Researcher: The target is the NrdI protein from the Terrabacteria group: MIVVFDSLTGQCQRFAEKLGVPCIDILDYEPIDEDIFLVTRSWDFGKVTEETKAFLEHEAAKVIGLAVGGNRNWGTNFGAAGDKIHHEYNIELVLKFEGSGFTKDVELVQTWIESYKGRTNK

The starting nanobody, numbered sequentially, is: QVQLVESGGGLVQPGRSLRLSCAASGYTLRFFRSAWYRQAPGKQRELVASIRPRGSTEYADSVKGRFTISRDNGKNTVYLQMNSLKPEDTAVYYCNVRGDRYWGQGTQVTVSS

Predicted complex (target, then binder):
């Protein structure tokens, strides 16, 4: 398993690096035969980034879950890119977070990843 | 459907230049690493040059200073400028994206007196 992150200001990168799983920038990603956990961002009031969209057009089948960074000041648009990805690709939206994520946000995703590994290894 | 179409190969004399082009469709080059590989008869396919989305490049030692990879995002096309060509550069040149996933059909470059 690897984490692929889409980060503009470093916030999603910092979140991804806290997860304790090997991670790579979406623009440095080279295809690999592994499950992917996606850490992406909402932009422009809840849009999926062009980088994430292009990635999913080719890699969505490997993506087992996602977390999305957003801004709660956007109200109902908070992390809406994650909802759009979930609806279009049927990829589980595990978490919406702000900034580089709180400790409990990181722990929630870490727990989800370990639970996923337990289900798929058995 | 991803398509990569190479062009610009040919027969040239040593010391001359060629520019290879790879036009992509179904694949947006600006978001992914693109590469040129080459394969001479009886040899393994080898990396010649690559370019990443942010513009960083990598070259085989045998071509450094002579070859330049570039990308035109507006045309969704990647180029290989090959200067000071030598007989040992004779090969079929392939455009590649997504590691081993998508390949062009190749264009022949022959450098001979």
């Amino acid at each position: 398993m690897i984490v692929v992150f889409d980060s503009l200001t470093g916030q999603c990168q910092r979140f991804a690096e806290k997860l304790g799983v090997p991670c790579i920038d979406i623009l440095d990603y080279e295809p690999i035969d592994e499950d992917i956990f996606l850490v992406t961002r909402s932009w422009d009031f809840g849009k999926v980034t062009e980088e994430t969209k292009a990635f999913l057009e080719h890699e969505a089948a490997k993506v087992i879950g996602l977390a999305v960074g957003g801004n709660r000041n956007w109200g109902t648009n908070f992390g809406a890119a994650g909802d759009k990805i979930h609806h279009e690709y049927n990829i589980e939206l595990v978490l919406k977070f702000e900034g580089s994520g709180f400790t409990k946000d990181v722990e929630l995703v870490q727990t989800w990843i370990e639970s996923y590994k337990g289900r798929t290894n058995k | 459907q991803v398509q990569l179409v190479e062009s610009g190969g040919g027969l040239v004399q040593p010391g001359r230049s060629l520019r290879l082009s790879c036009a992509a469709s179904g694949y947006t080059l600006r978001f992914f690493r693109s590469a040129w590989y080459r394969q001479a008869p009886g040899k393994q396919r080898e990396l010649v040059a690559s370019i990443r989305p942010r513009g960083s490049t990598e070259y085989a030692d045998s071509v450094k200073g002579r070859f330049t990879i570039s990308r035109d995002n507006g045309k969704n096309t990647v180029y290989l400028q090959m200067n000071s060509l030598k007989p040992e550069d004779t090969a079929v040149y392939y455009c590649n994206v997504r590691g081993d996933r998508y390949w062009g059909q190749g264009t022949q470059v022959t450098v001979s007196s």

Modeller: Every structure and binding outcome here is a computed prediction, not an experimental measurement.

Researcher: What does Y27D/R30N/G99S do to the binder? In CDR1, Y27 rests on target H58 and R30 pairs with target E50; in CDR3, G99 grazes target P31.

Modeller: It is expected to hurt badly, and no reliable pose emerges. Trading a positive charge for a negative one may suit this acidic surface poorly, but the three effects cannot be separated.

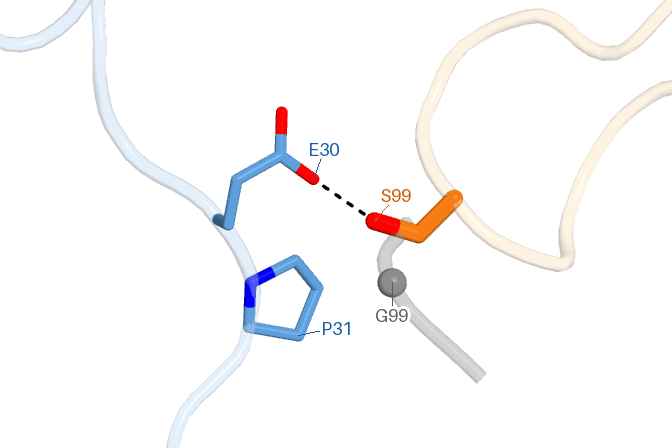
G99S near target E30 and P31, with the old side chain gray, the new one orange and target residues blue. Each close-up shows one of several predicted models, with close polar atoms joined by dashes; the description keeps to bonds found in a majority of the models.

Researcher: And Y27V alone, at the contact with target H58?

Modeller: Binding is far less likely, by the model, which cannot settle on a pose. Valine may be too short to replace the ring here.

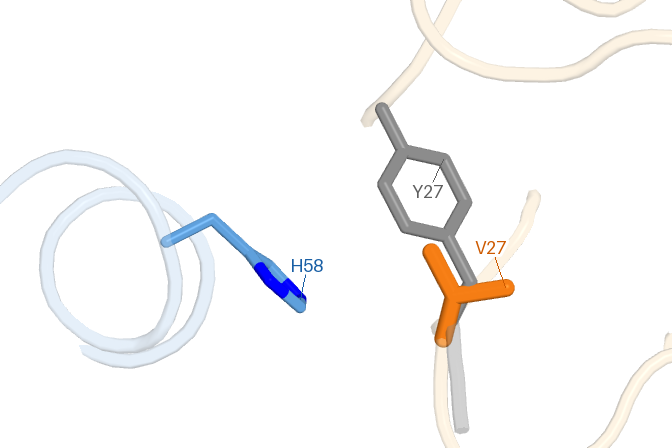
Y27V beside target H58.

Researcher: Binder F31, in CDR1, packs against target L27, E50, E51 and A54. What about F31L?

Modeller: That is expected to hurt greatly, leaving no dependable pose. Leucine probably covers this patch less well than a flat ring.

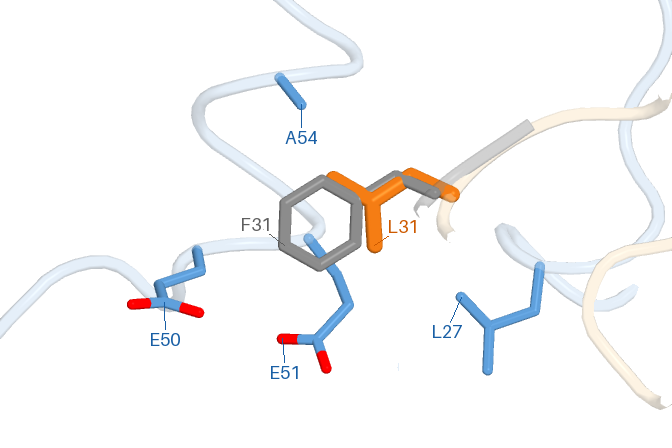
F31L with target L27, E50, E51 and A54.

Researcher: How does Y102K fare? That CDR3 tyrosine only brushes target H58.

Modeller: It is expected to help and becomes the incumbent. K102 makes no lasting contact, but the backbone of binder G26 hydrogen-bonds to target H58, and binder R98 no longer sits near the like-charged target K62. The benefit seems indirect.

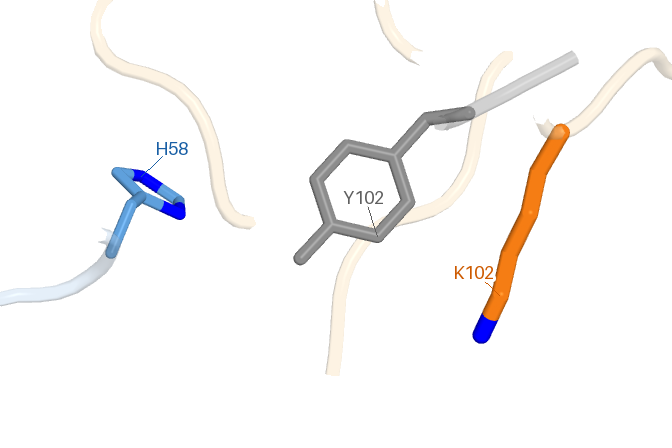
Y102K near target H58.

Researcher: In CDR2, R54 forms a salt bridge with target D25 and lies against target L27. What happens with R54K?

Modeller: The design is less likely to bind, by the model. Lysine bridges to target D25 and D28, and binder R52 pairs with target E30, but the packing on L27 goes. That packing may matter more than extra charge pairs.

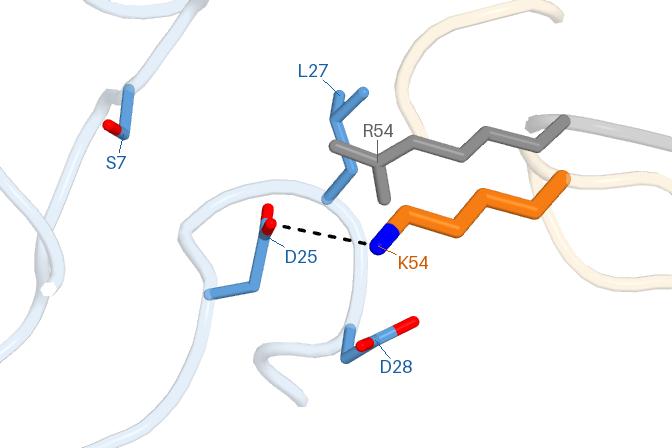
R54K with target S7, D25, L27 and D28.

Researcher: What if Y27N replaces the ring lying on target H58?

Modeller: Expect it to hurt severely; the model finds no convincing placement. A small polar amide is probably a poor packing partner for the histidine.

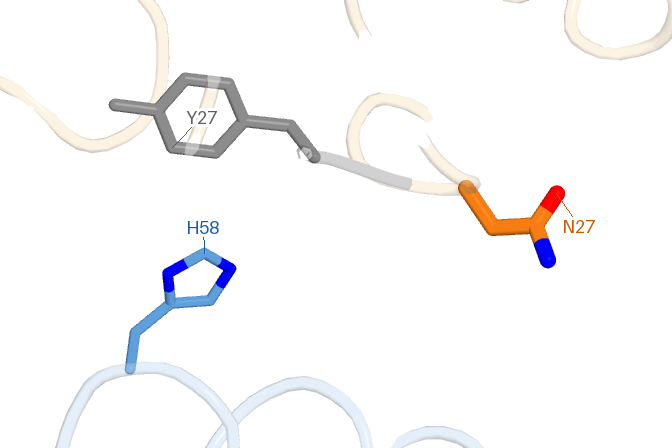
Y27N beside target H58, with the designs superimposed.

Researcher: Consider Y27V/R33Q/R98G. Y27 touches target H58, and R33, in CDR1, pairs with target E30. R98, in CDR3, packs on target P31 and H58 and pairs with E59.

Modeller: By the model, this is much less likely to bind, with no trustworthy pose. Removing two salt bridges plausibly adds to the cost of shortening position 27.

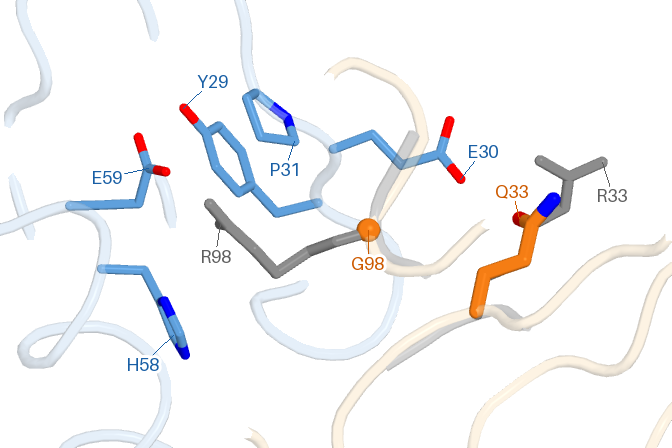
R98G and R33Q with target Y29, E30, P31, H58 and E59, with the designs superimposed.

Researcher: And R98Y, changing only that arginine against target P31, H58 and E59?

Modeller: This mutation is expected to help, and joins Y102K in the incumbent. Tyrosine packs against target Y29, P31 and E59 and hydrogen-bonds to E59. Its ring probably suits the proline and its neighbours while the hydroxyl keeps a polar link to the acid.

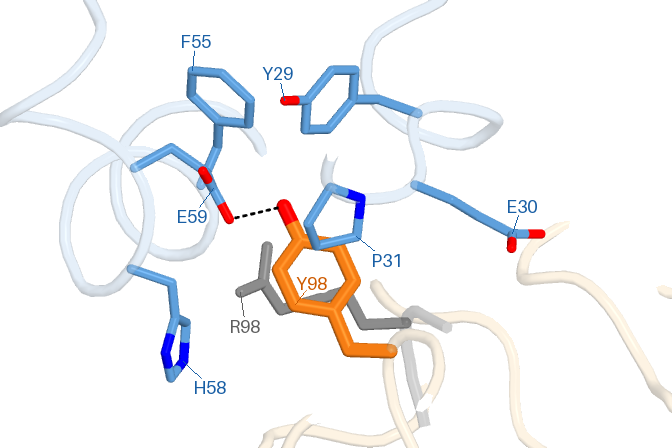
R98Y with target Y29, E30, P31, F55, H58 and E59.

Researcher: What about F31I/Y98F/R101W? F31 covers the patch around target A54, and Y98 bonds to target E59. R101, in CDR3, packs on target P31 and pairs with E59, near K62.

Modeller: Together they are expected to hurt a great deal. The binder docks differently, with I31 on target I24, F98 on P22 and W101 along G20, V21 and P22. Losing both polar links to E59 may help dislodge it.

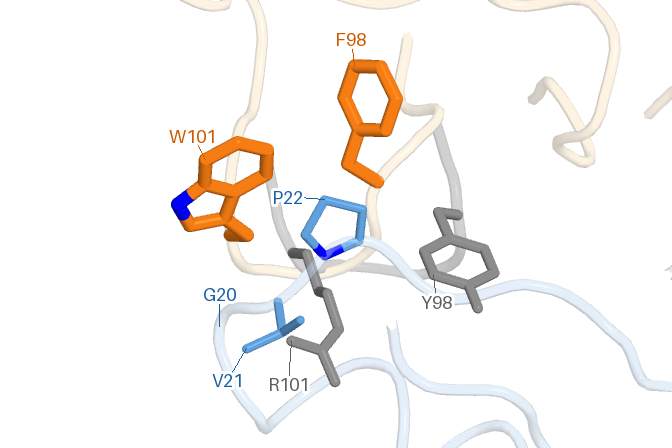
Y98F and R101W with target G20, V21 and P22, with the designs superimposed.

Researcher: With Y98 present, what does Y27V do at target H58?

Modeller: It leaves the design less likely to bind, by the model. Valine only skims H58, and binder Y98 loses its packing on target Y29, suggesting a looser fit.

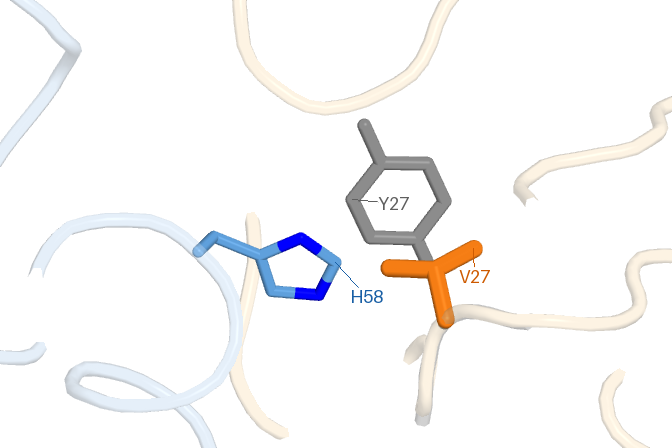
Y27V next to target H58.

Researcher: And F31L in this incumbent, where the ring still spans target L27, E50, E51 and A54?

Modeller: It is expected to hurt. Leucine retains only E50, and binder Y98 loses its hydrogen bond to target E59. The ring appears to steady more than its own patch.

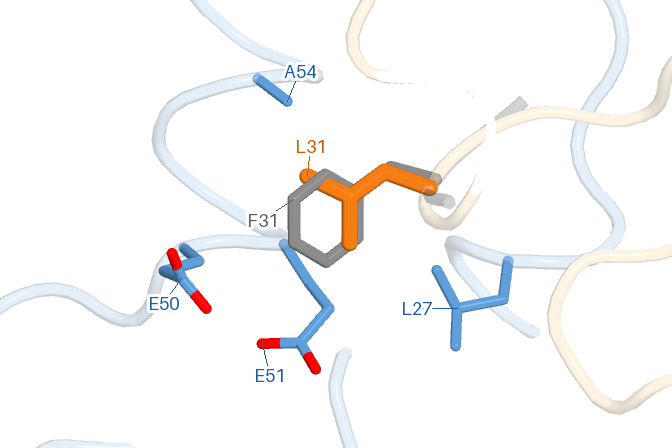
F31L among target L27, E50, E51 and A54.

Researcher: Take G26D/R33Y/R101L. G26, in CDR1, grazes target H58, R33 pairs with target E30, and R101 contacts target P31 and E59.

Modeller: The model makes binding much less likely. The pose shifts, none of the new residues holds a contact, and Y98 loses its bond to target E59. Removing two arginines while adding an acid probably weakens the attraction.

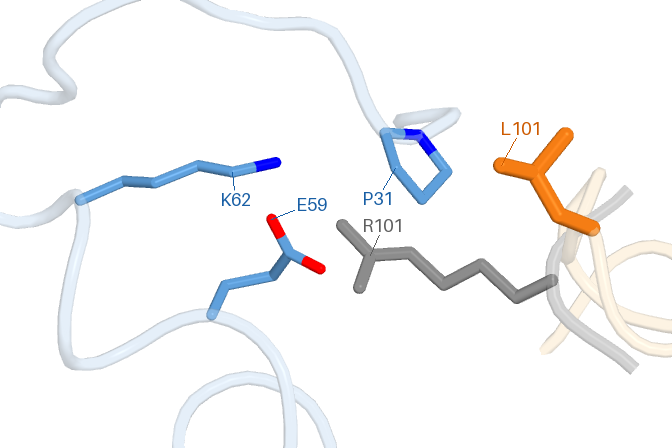
R101L with target P31, E59 and K62.

Researcher: Y98 packs on target Y29, P31 and E59 and hydrogen-bonds to E59. What follows from Y98D?

Modeller: Aspartate is expected to hurt sharply. It still touches P31 but puts a negative charge beside E59, so repulsion probably compounds the loss of the ring.

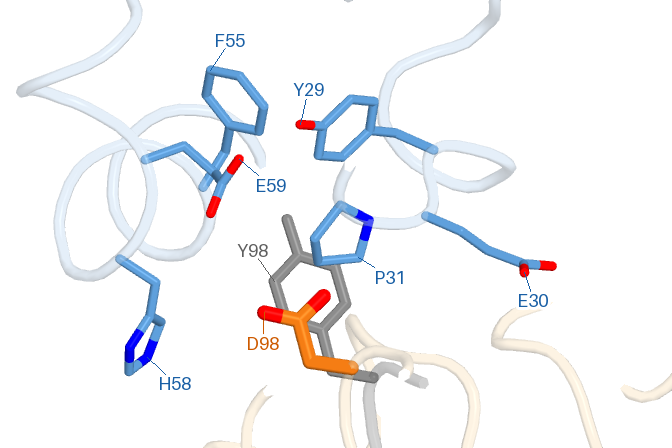
Y98D with target Y29, E30, P31, F55, H58 and E59.

Researcher: And Y98L, replacing the same tyrosine?

Modeller: Binding becomes less likely, by the model. Leucine packs on target P31 and H58 but misses Y29 and cannot hydrogen-bond to E59. Hydrophobic bulk alone seems not to match tyrosine.

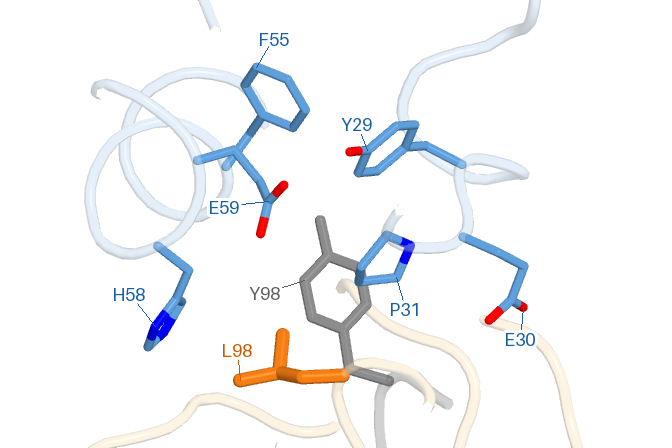
Y98L with target Y29, E30, P31, F55, H58 and E59.

Researcher: How about F31I/R33Q/Y98S? These residues contact the patch around target A54, target E30, and target Y29, P31 and E59, respectively.

Modeller: It is expected to make little difference, so the incumbent stays. The pose is different, however: I31 packs on target I24 and E30, Q33 brushes Q13 and E17, and S98 hydrogen-bonds to E17 and, backbone to backbone, to C23. New contacts may offset the lost ones, which says little about tolerance in the original pose.

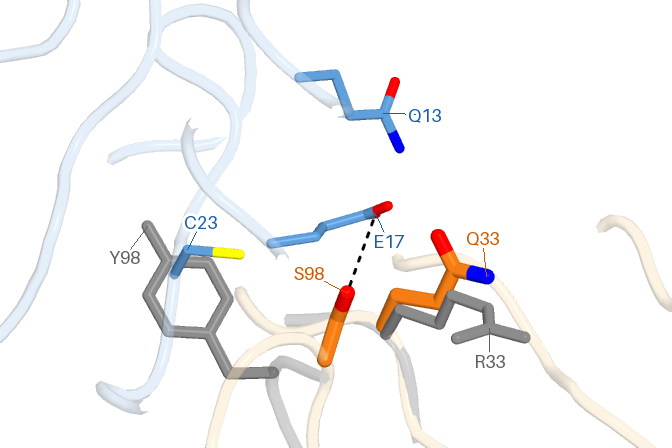
Y98S and R33Q with target Q13, E17 and C23, with the designs superimposed.

Researcher: What of Y27V/S56R/K102Y? Y27 lies on target H58, while S56, in CDR2, and K102 have no persistent contact.

Modeller: The combination is expected to help and becomes the incumbent. V27 packs on H58, the restored Y102 packs on it and hydrogen-bonds to it, and binder R101 gains a hydrogen bond to its backbone. R56 makes no steady contact. Y102 may compensate for the smaller valine, but that pair fared badly without Y98 and R56, so context matters and no single mutation earns the credit.

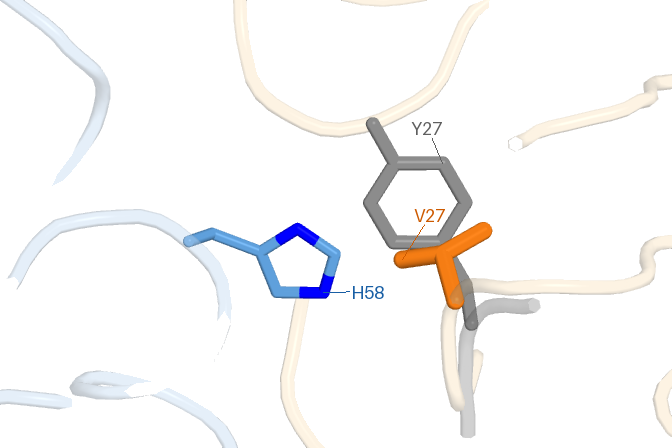
Y27V alongside target H58.

Researcher: R101 contacts target P31, the H58 backbone and E59, with K62 nearby. What does R101D do?

Modeller: It is expected to hurt heavily, and no credible pose remains. Aspartate might suit K62, but it probably repels E59 and cannot donate arginine's hydrogen bond.

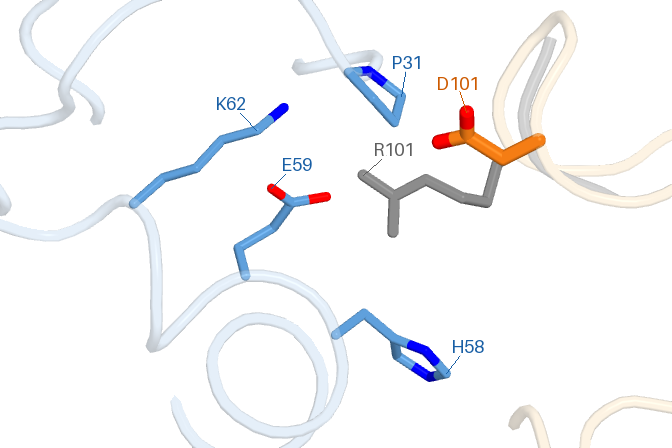
R101D with target P31, H58, E59 and K62, with the designs superimposed.

Researcher: Which design is best overall?

Modeller: The one carrying Y27V/S56R/R98Y, with position 102 back to tyrosine. By the model, it is far more likely to bind than the start, and its interface is confidently predicted. Its sequence is: QVQLVESGGGLVQPGRSLRLSCAASGVTLRFFRSAWYRQAPGKQRELVASIRPRGRTEYADSVKGRFTISRDNGKNTVYLQMNSLKPEDTAVYYCNVYGDRYWGQGTQVTVSS

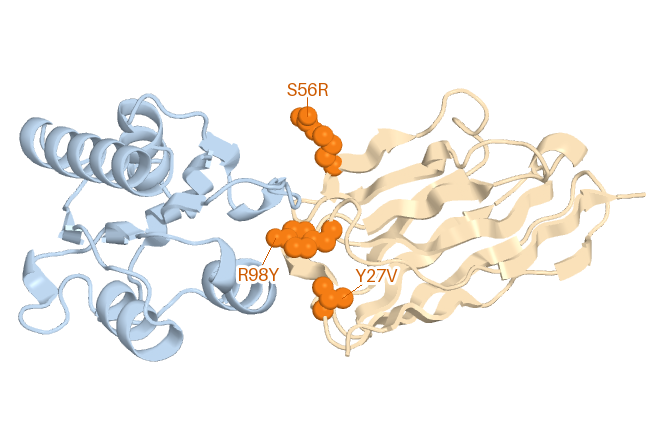
The whole final complex, target pale blue and binder pale orange, with side chains that differ from the start as orange spheres.

Researcher: What does this target want from a binder?

Modeller: The predictions favor aromatic packing bordered by arginines that meet the target's acids. Binder F31 covers target L27, E50, E51 and A54, with F32 beside it on A54 and H58. Tyrosine is preferred at binder position 98, packing around target P31 and hydrogen-bonding to E59. Binder R33, R54 and R101 pair with target E30, D25 and E59, respectively, and each also packs against the surface.

Target H58 appears to need close cover, from binder Y27 or from V27 with Y102; valine is favored only in the design that also has Y98 and R56. The predictions argue against acids at binder positions 98 and 101, leucine at 31 or 98, asparagine at 27 and lysine at 54.